The binder, a nanobody, covers a patch of helices and loops on a bacterial PIN domain-containing protein, where exposed hydrophobic side chains lie among charged ones. Every structure and outcome here is computed, and none has been checked by experiment.

Target sequence: MKHSVLLDTSFFIRLLNDEDPLHLNAVGYFKYFLENEIALKISTISIAEYCVLGELDDLPLKNVQIVPFNLKDAEKTGEFAKIIFTENKINVEKLSPRAIIPNDSKLFAQSDLDKTISHFVTSDVRSKNTLALLKKGTNPKFDIISIDVQYTETFGILDL

Starting nanobody: QWQLVESGGGLVQAGGSLRLSCTASGFTVSDYEMGWYRQTAGNEREWVAFISIGGNTKYADSVKGRFTISRDNAKNTVYLQMNSLKPEDTAVYYCATYEGTIILKPGYWGQGTPVTVSS

Backbone model:
Amino acid sequence: MKHSVLLDTSFFIRLLNDEDPLHLNAVGYFKYFLENEIALKISTISIAEYCVLGELDDLPLKNVQIVPFNLKDAEKTGEFAKIIFTENKINVEKLSPRAIIPNDSKLFAQSDLDKTISHFVTSDVRSKNTLALLKKGTNPKFDIISIDVQYTETFGILDL
Amino acid sequence: QWQLVESGGGLVQAGGSLRLSCTASGFTVSDYEMGWYRQTAGNEREWVAFISIGGNTKYADSVKGRFTISRDNAKNTVYLQMNSLKPEDTAVYYCATYEGTIILKPGYWGQGTPVTVSS
């Protein structure tokens, strides 16, 4: 079975800044995925976030497949966001007309619709809490890797 | 609004210890990545220590084994325990955190607390 991972904006920021405290962790995951033939994916949402301060040409797009955020992703995002808001005790009927849909809801929708994606990879450990809320209302088919944990620990690799 | 206040700096002899504190107001420290940085005259701020939201820590090579970052969520405070201090550790120490989800570089800084290590 072929596996892929969806890497978010925070992963690439750490990967591309050698002074970042999580830089070596990000490099470790990137190298591990490539060596094990795990396909790397980036959402157009994450590209947009990166480009607030970065340049598109910084991204290692030779190694990473771009996944567009499309209509089915948008529909599922609404469903996921409703569950997350409800489980977080937010009254959905009283939401502001301009309430911001969390990026986690969007990226979780993309991760769940693509059956090859086994993991959403981020440096924000709080995404695990958001997924836990989602799991109270549905059964997403992916899990989260937070890269503040080294890849050797995540995958049970002995560092001899 | 958001404020970080460092304290605990001062003059110490080489081989000594200091504990720096960084108390936050306007936000909860456990919701953000927190770090310690230091700056010597004429240089850019240098990263020293990091604590993730999940509690995982990282250190610059120059301080590994001597410095420990920790946090006390009840006091909304981050600490830097500095042991076996060297004259090279002389600097102004800043704590820092991020605001917002798009930029993963420190966006808020304290005023700094000076540390002088005499030989």
């Amino acid at each position: 079975m072929k596996h892929s991972v969806l890497l978010d904006t925070s992963f690439f920021i750490r990967l591309l800044n050698d002074e970042d405290p999580l830089h070596l962790n990000a490099v470790g995951y990137f190298k591990y995925f490539l060596e094990n033939e795990i396909a790397l994916k980036i959402s157009t949402i994450s590209i947009a976030e990166y480009c607030v301060l970065g340049e598109l040409d910084d991204l290692p797009l030779k190694n990473v497949q771009i996944v567009p955020f499309n209509l089915k992703d948008a529909e599922k995002t609404g469903e996921f966001a409703k569950i997350i808001f409800t489980e977080n005790k937010i009254n959905v009927e009283k939401l502001s007309p301009r309430a911001i849909i969390p990026n986690d809801s969007k990226l979780f929708a993309q991760s769940d619709l693509d059956k090859t994606i086994s993991h959403f990879v981020t440096s924000d450990v709080r995404s695990k809490n958001t997924l836990a809320l989602l799991k109270k209302g549905t059964n997403p088919k992916f899990d989260i890797i937070s890269i503040d944990v080294q890849y050797t620990e995540t995958f049970g690799i002995l560092d001899l | 609004q958001w404020q970080l206040v460092e304290s605990g700096g001062g003059l110490v002899q080489a081989g000594g210890s200091l504990r720096l504190s960084c108390t936050a107001s306007g936000f909860t420290v456990s919701d953000y990545e927190m770090g310690w940085y230091r700056q010597t005259a004429g240089n850019e701020r240098e990263w020293v220590a990091f604590i993730s939201i999940g509690g995982n820590t990282k250190y610059a090579d120059s301080v590994k084994g001597r410095f420990t970052i920790s946090r006390d969520n009840a006091k909304n405070t981050v600490y830097l325990q500095m042991n076996s201090l060297k004259p090279e550790d002389t600097a102004v120490y800043y704590c820092a955190t991020y605001e917002g989800t798009i930029i993963l570089k420190p966006g808020y800084w304290g005023q700094g607390t000076p540390v002088t290590v005499s030989s």

Residues are numbered sequentially along each chain, without an antibody numbering scheme. Each round mutates the parent, the best design so far, and a mutation is carried forward only if it improves the prediction.

Problem: Round 1 changes the binder's Phe50 to Gln in CDR2, where the ring rests on target Pro21 and Leu22. What happens to binding?

Solution: Predicted binding falls steeply. The variant has no reliable placement on the target, perhaps because a polar amide cannot replace a broad hydrophobic ring.

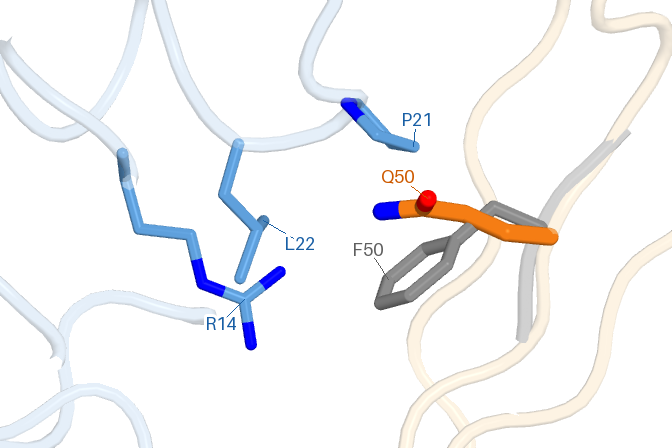
Phe50 to Gln is overlaid on the parent's pose, with the old side chain gray, the new one orange, and target Arg14, Pro21 and Leu22 blue. Here and below, any dashes link polar atoms that lie close in one sampled model; the discussion ignores those that don't recur across predictions.

Problem: Binder Ile53, in CDR2, lies against target Val125 and Arg126. What is the verdict on Ile53 to Tyr in round 2?

Solution: It is predicted to be very detrimental. No dependable complex emerges, and the larger ring may fit poorly against this target helix.

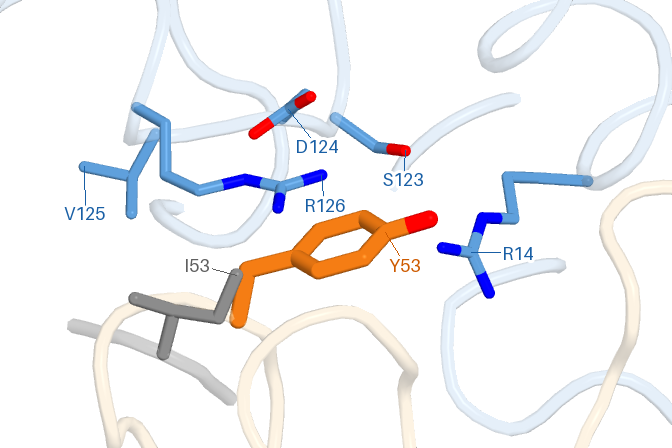
Ile53 to Tyr is shown with target Val125 and Arg126.

Problem: Round 3 changes binder Phe50 to Met, over target Pro21 and Leu22. Does binding go down?

Solution: Yes, modelled binding drops sharply, and the pose is uncertain. Methionine is hydrophobic but flexible, which suggests that greasiness alone is insufficient here.

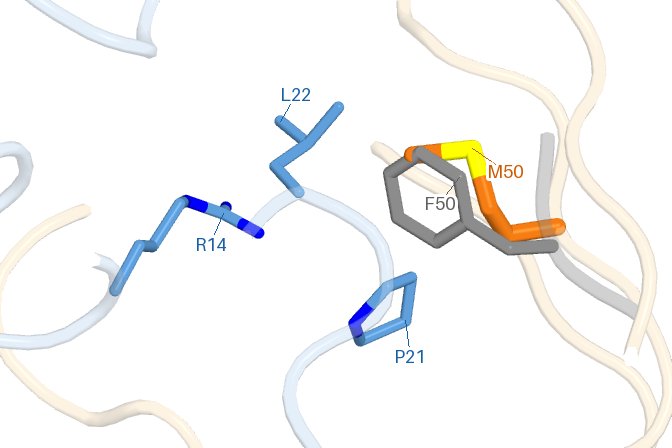
Phe50 to Met appears beside target Arg14, Pro21 and Leu22.

Problem: Round 4 changes binder Ile53 to Asp, at the contact with target Val125 and Arg126. Does the nanobody bind better?

Solution: No, it is predicted to bind worse, with no trustworthy pose. Aspartate could in principle pair with arginine, but a compact hydrophobic side chain seems to suit this spot better.

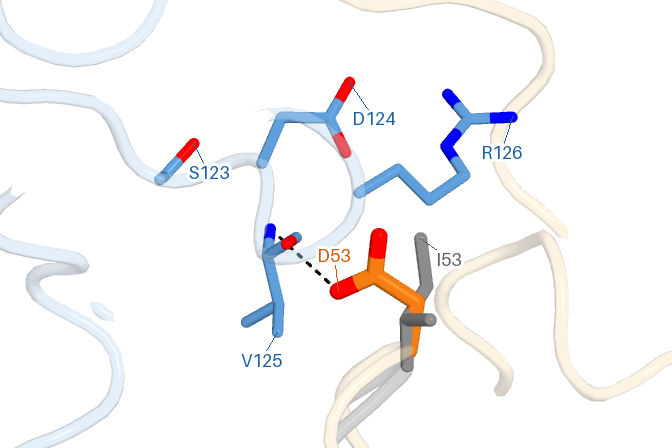
Ile53 to Asp is drawn with target Asp124, Val125 and Arg126.

Problem: Round 5 changes binder Phe50 to Val, putting a branched side chain where the ring meets target Pro21 and Leu22. How does binding respond?

Solution: It is expected to weaken greatly. The docking is unresolved, but valine is probably too short to cover both target residues.

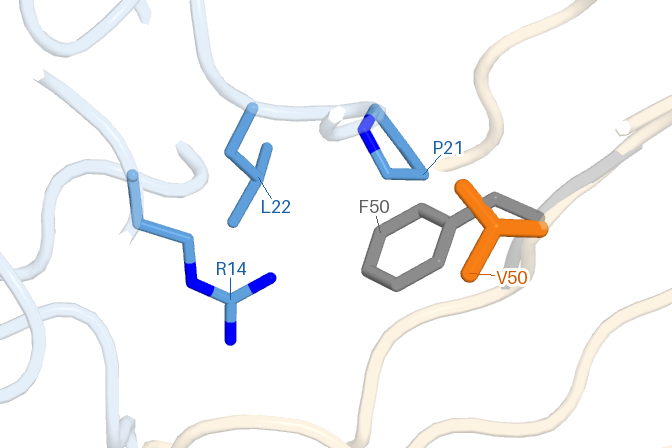
Phe50 to Val is overlaid on the parent's pose near target Pro21 and Leu22.

Problem: Round 6 changes binder Phe50 to Gly, again opposite target Pro21 and Leu22. What is the verdict?

Solution: The prediction is far worse, with no convincing bound arrangement. Glycine presumably leaves the target loop uncovered and may also loosen the binder's backbone.

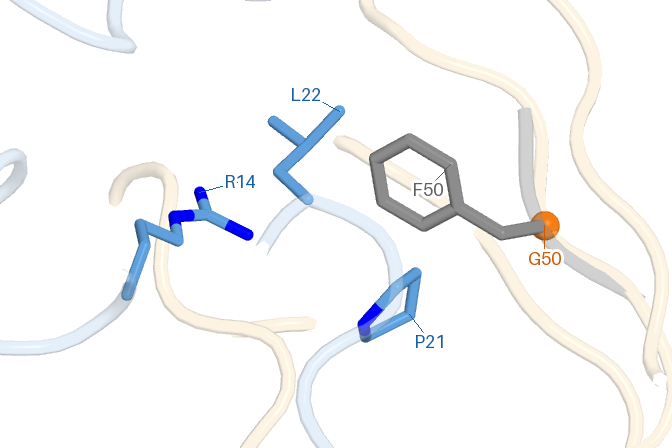
Phe50 to Gly is laid onto the parent's pose beside target Pro21 and Leu22.

Problem: Binder Gly54, in CDR2, only grazes target Val125 and Asp148. After Gly54 to Met in round 7, does binding weaken?

Solution: Yes, predicted binding is much weaker, and no clear pose results. There may be little room for a side chain, or the turn may need glycine's backbone freedom.

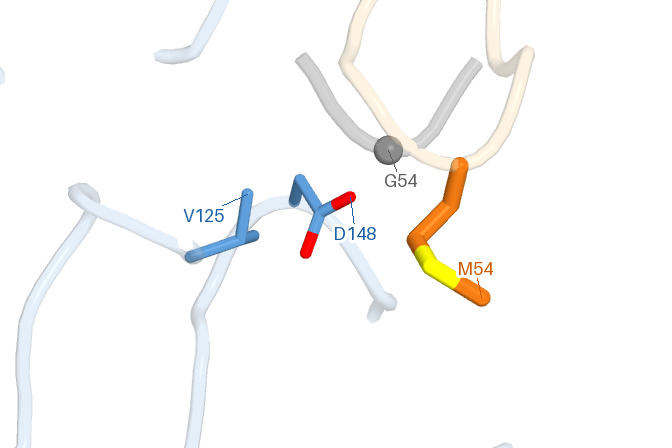
Gly54 to Met is shown with target Val125 and Asp148.

Problem: Binder Asn56, in CDR2, sits against target Asp148 and hydrogen bonds to it. Is binding better with Asn56 to Ile in round 8?

Solution: No, computed binding is worse. The placement is unreliable, plausibly because isoleucine's side chain cannot donate a hydrogen bond to the carboxylate.

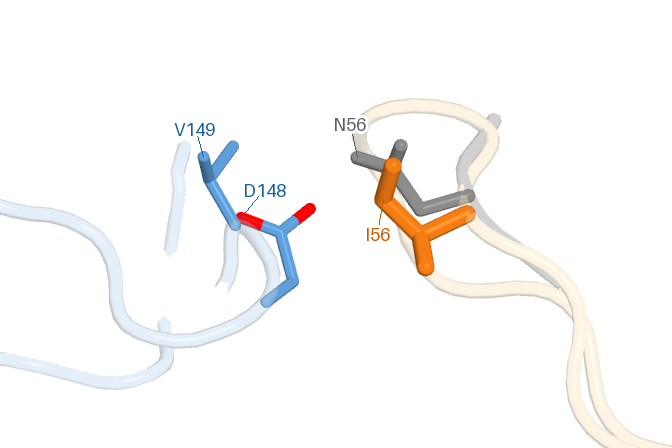
Asn56 to Ile appears with target Asp148 and Val149.

Problem: Round 9 changes binder Gly100 to Leu in CDR3, where the glycine makes no consistent target contact. What happens to binding?

Solution: Predicted binding goes up, and this variant becomes the parent. Leu100 brushes target Ser10, Arg14 and Ser123, while binder Tyr98 gains contact with target Pro21. The leucine may fill spare space or steady CDR3.

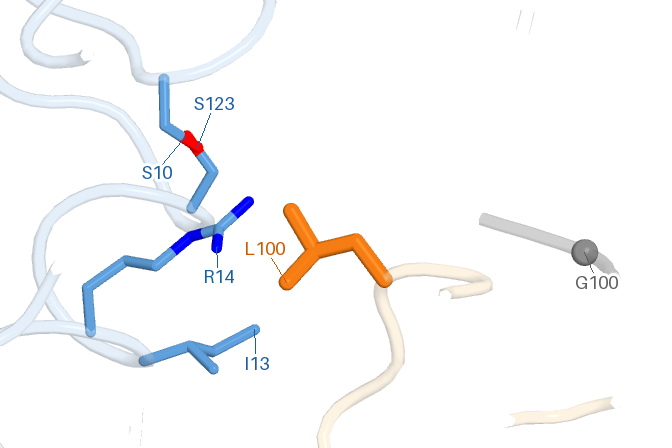
Gly100 to Leu is shown near target Ser10, Arg14 and Ser123, with the old binder laid onto the new pose.

Problem: Binder Ser52, in CDR2, touches target Asp148 and forms a hydrogen bond with it. How does Ser52 to Asn fare in round 10?

Solution: It is strongly detrimental in the prediction, and the binder finds no secure position. Asparagine can also hydrogen bond, so its extra bulk is a likely cause.

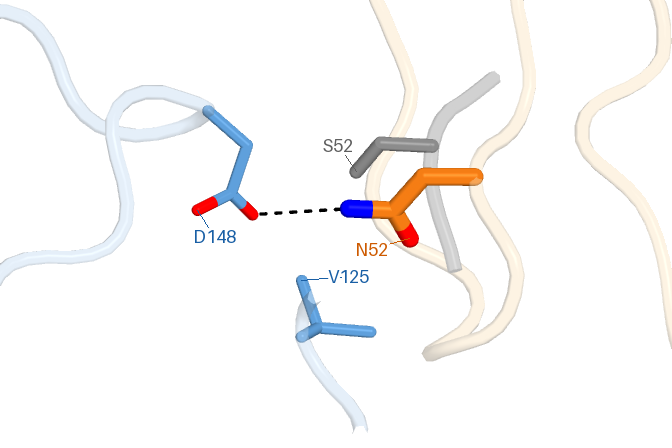
Ser52 to Asn is drawn beside target Val125 and Asp148.

Problem: In the parent, CDR3 residue Ile102 contacts target Tyr50, Val52 and Leu53. Does Ile102 to Leu, in round 11, lower binding?

Solution: No, predicted binding stays about level, so the parent keeps Ile102. Leucine lies against target Glu49 instead, apparently trading one contact patch for a comparable one.

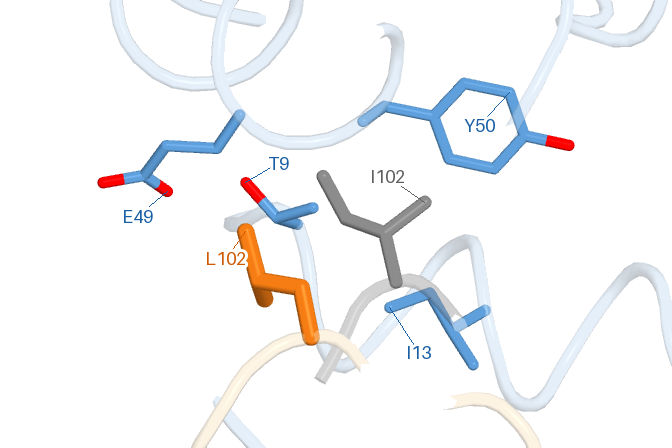
Ile102 to Leu is shown near target Glu49 and Tyr50, with the old binder laid onto the new pose.

Problem: Binder Leu104, in CDR3, leans on target Ile13. Does Leu104 to Arg improve binding in round 12?

Solution: No, modelled binding is worse. Arginine gives up that contact and only skims target Asn17, probably a poor exchange for hydrophobic packing.

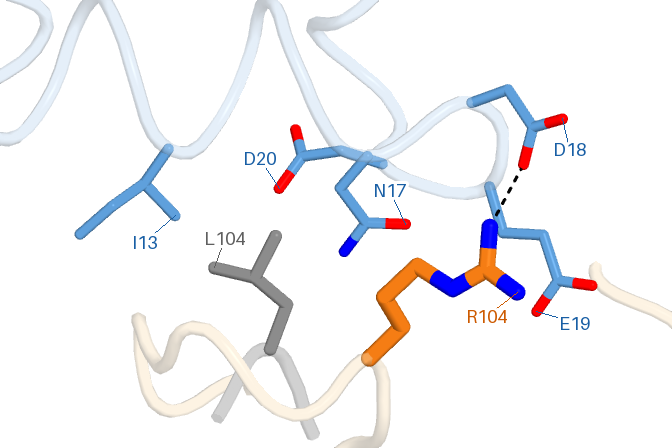
Leu104 to Arg appears with target Ile13 and Asn17.

Problem: Round 13 changes binder Asn56 to Lys, replacing a hydrogen bond partner of target Asp148 with a positive charge. What does binding do?

Solution: It is predicted to plunge, and the pose is undetermined. Despite its complementary charge, lysine may be too long and mobile to reproduce asparagine's close fit.

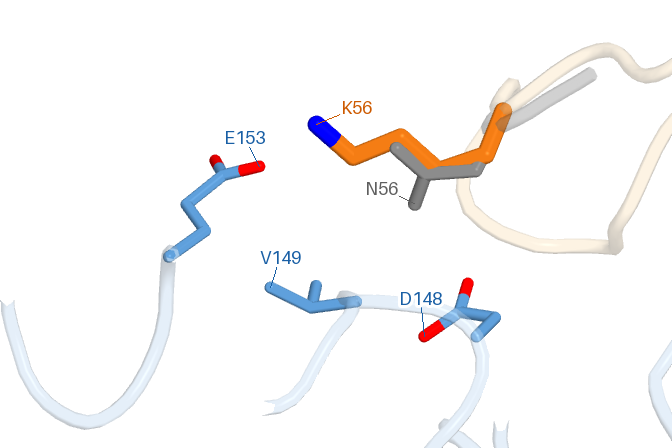
Asn56 to Lys is drawn with target Asp148, Val149 and Glu153.

Problem: Binder Lys58, in CDR2, lies along target Pro21 and Leu22 and hydrogen bonds to target Asn25. What is the verdict on Lys58 to Ala in round 14?

Solution: It is predicted to be beneficial, and Ala58 joins Leu100 in the parent. Alanine makes only faint contact with target Pro21, so the contacts do not explain the gain. A long, charged side chain may be costly to confine here.

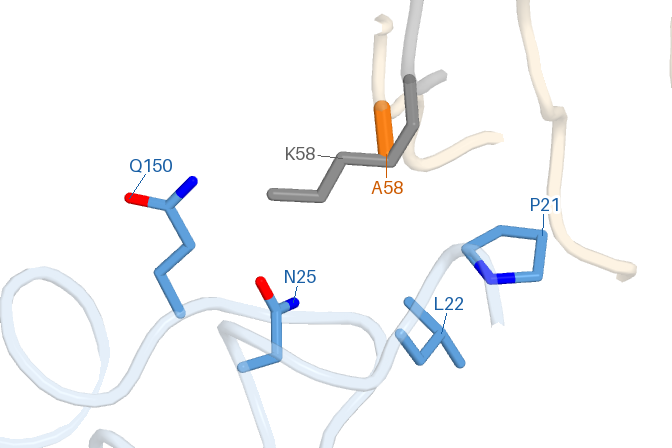
Lys58 to Ala is shown with target Pro21, Leu22 and Asn25.

Problem: Round 15 changes binder Phe50 to Leu, where the ring still covers target Pro21 and Leu22. Does binding decline?

Solution: Yes, computed binding declines greatly. Leucine keeps target Pro21 but loses Leu22. Elsewhere, binder Ile53 gains contact with target Val125, and binder Leu104 loses target Arg14. Together, the mutations at position 50 suggest that spanning this loop takes a broad, flat ring.

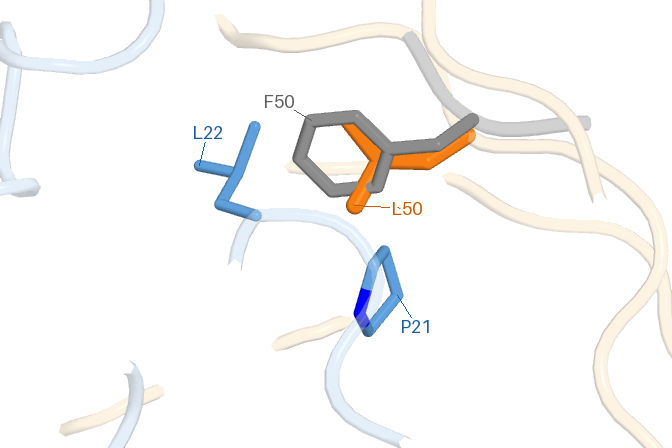
Phe50 to Leu appears beside target Pro21 and Leu22.

Problem: Binder Ala58 scarcely reaches target Pro21. Does the nanobody bind better with Ala58 to Thr in round 16?

Solution: Yes, it is predicted to bind better, and Thr58 passes into the parent. Threonine hydrogen bonds to the backbone of target Pro21, likely adding an anchor without lysine's length or charge.

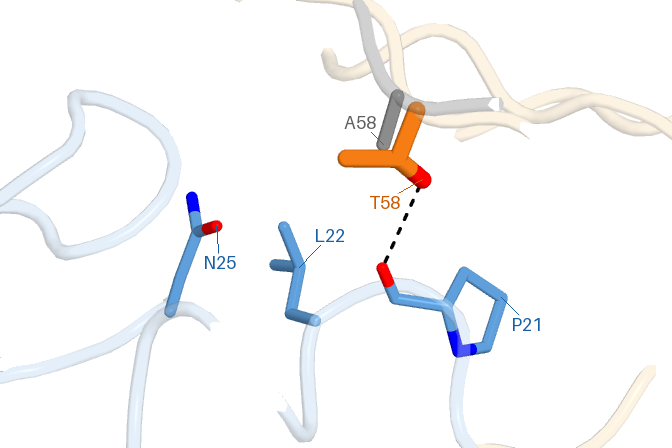
Ala58 to Thr is drawn with target Pro21, Leu22 and Asn25.

Problem: Round 17 changes binder Ser52 to Gly, where serine hydrogen bonds to target Asp148. What happens to binding?

Solution: Expected binding falls a long way. Glycine makes no lasting target contact, and binder Leu100 loses the contact it has in the parent with target Arg126. With asparagine also disfavored, this position appears to need a small hydrogen bond donor.

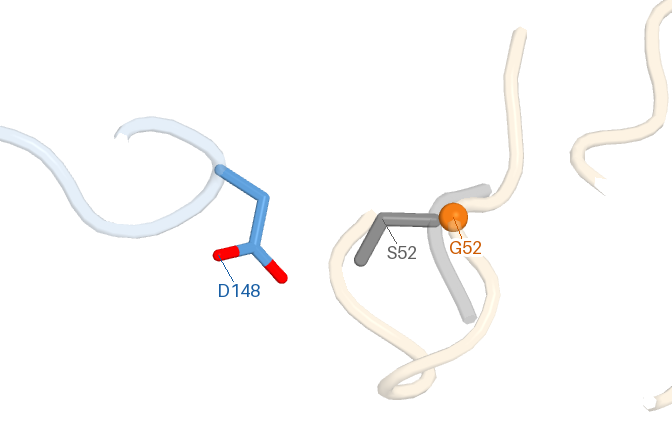
Ser52 to Gly is shown beside target Asp148.

Problem: Round 18 makes Asn56 to Ile in the current parent, whose asparagine still touches and hydrogen bonds to target Asp148. What is the verdict in this background?

Solution: It is predicted to be highly detrimental. Isoleucine nestles against target Asp148 and Val149, but the hydrogen bond is gone, and packing apparently cannot make up for it.

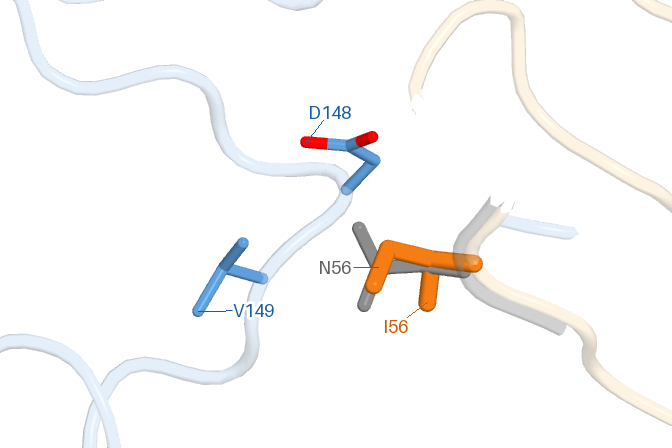
Asn56 to Ile is drawn next to target Asp148 and Val149.

The best design overall is the round 16 variant, which differs from the start by Lys58 to Thr and Gly100 to Leu. It ranks far above the start in predicted binding, and its interface is modelled with moderate confidence.

Final nanobody: QWQLVESGGGLVQAGGSLRLSCTASGFTVSDYEMGWYRQTAGNEREWVAFISIGGNTTYADSVKGRFTISRDNAKNTVYLQMNSLKPEDTAVYYCATYELTIILKPGYWGQGTPVTVSS

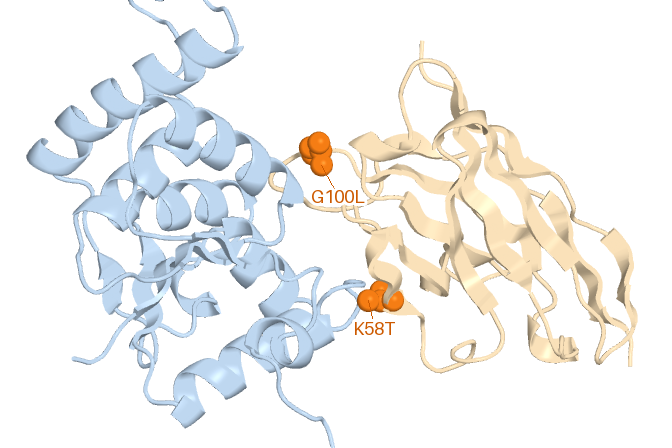
The whole final complex shows the target in pale blue and the binder in pale orange, with the binder's Thr58 and Leu100 side chains as orange spheres.

Against this target, the predictions favor a closely fitted CDR2. They prefer aromatic Phe50 over target Pro21 and Leu22, compact hydrophobic Ile53 against target Val125 and Arg126, and glycine at binder position 54. Short polar side chains supply hydrogen bonds: binder Ser52 and Asn56 to target Asp148, and binder Thr58 to the backbone of target Pro21.

In CDR3 they favor hydrophobic side chains, with Leu100 against target Arg126, Leu104 against target Ser10, Ile13 and Arg14, and either isoleucine or leucine at position 102. The modelled interface also includes contacts that no round tests: binder Glu33 forms a salt bridge with target Arg14, binder Trp47 and Tyr98 meet target Pro21, and binder Ile103 meets target Leu53.

The predictions disfavor replacing the binder's Phe50 ring with a smaller or flexible side chain, adding bulk at positions 52 to 54, and giving up either hydrogen bond to target Asp148. They also disfavor the charged residues tried at binder positions 53, 56, 58 and 104, even where an opposite charge lies nearby on the target.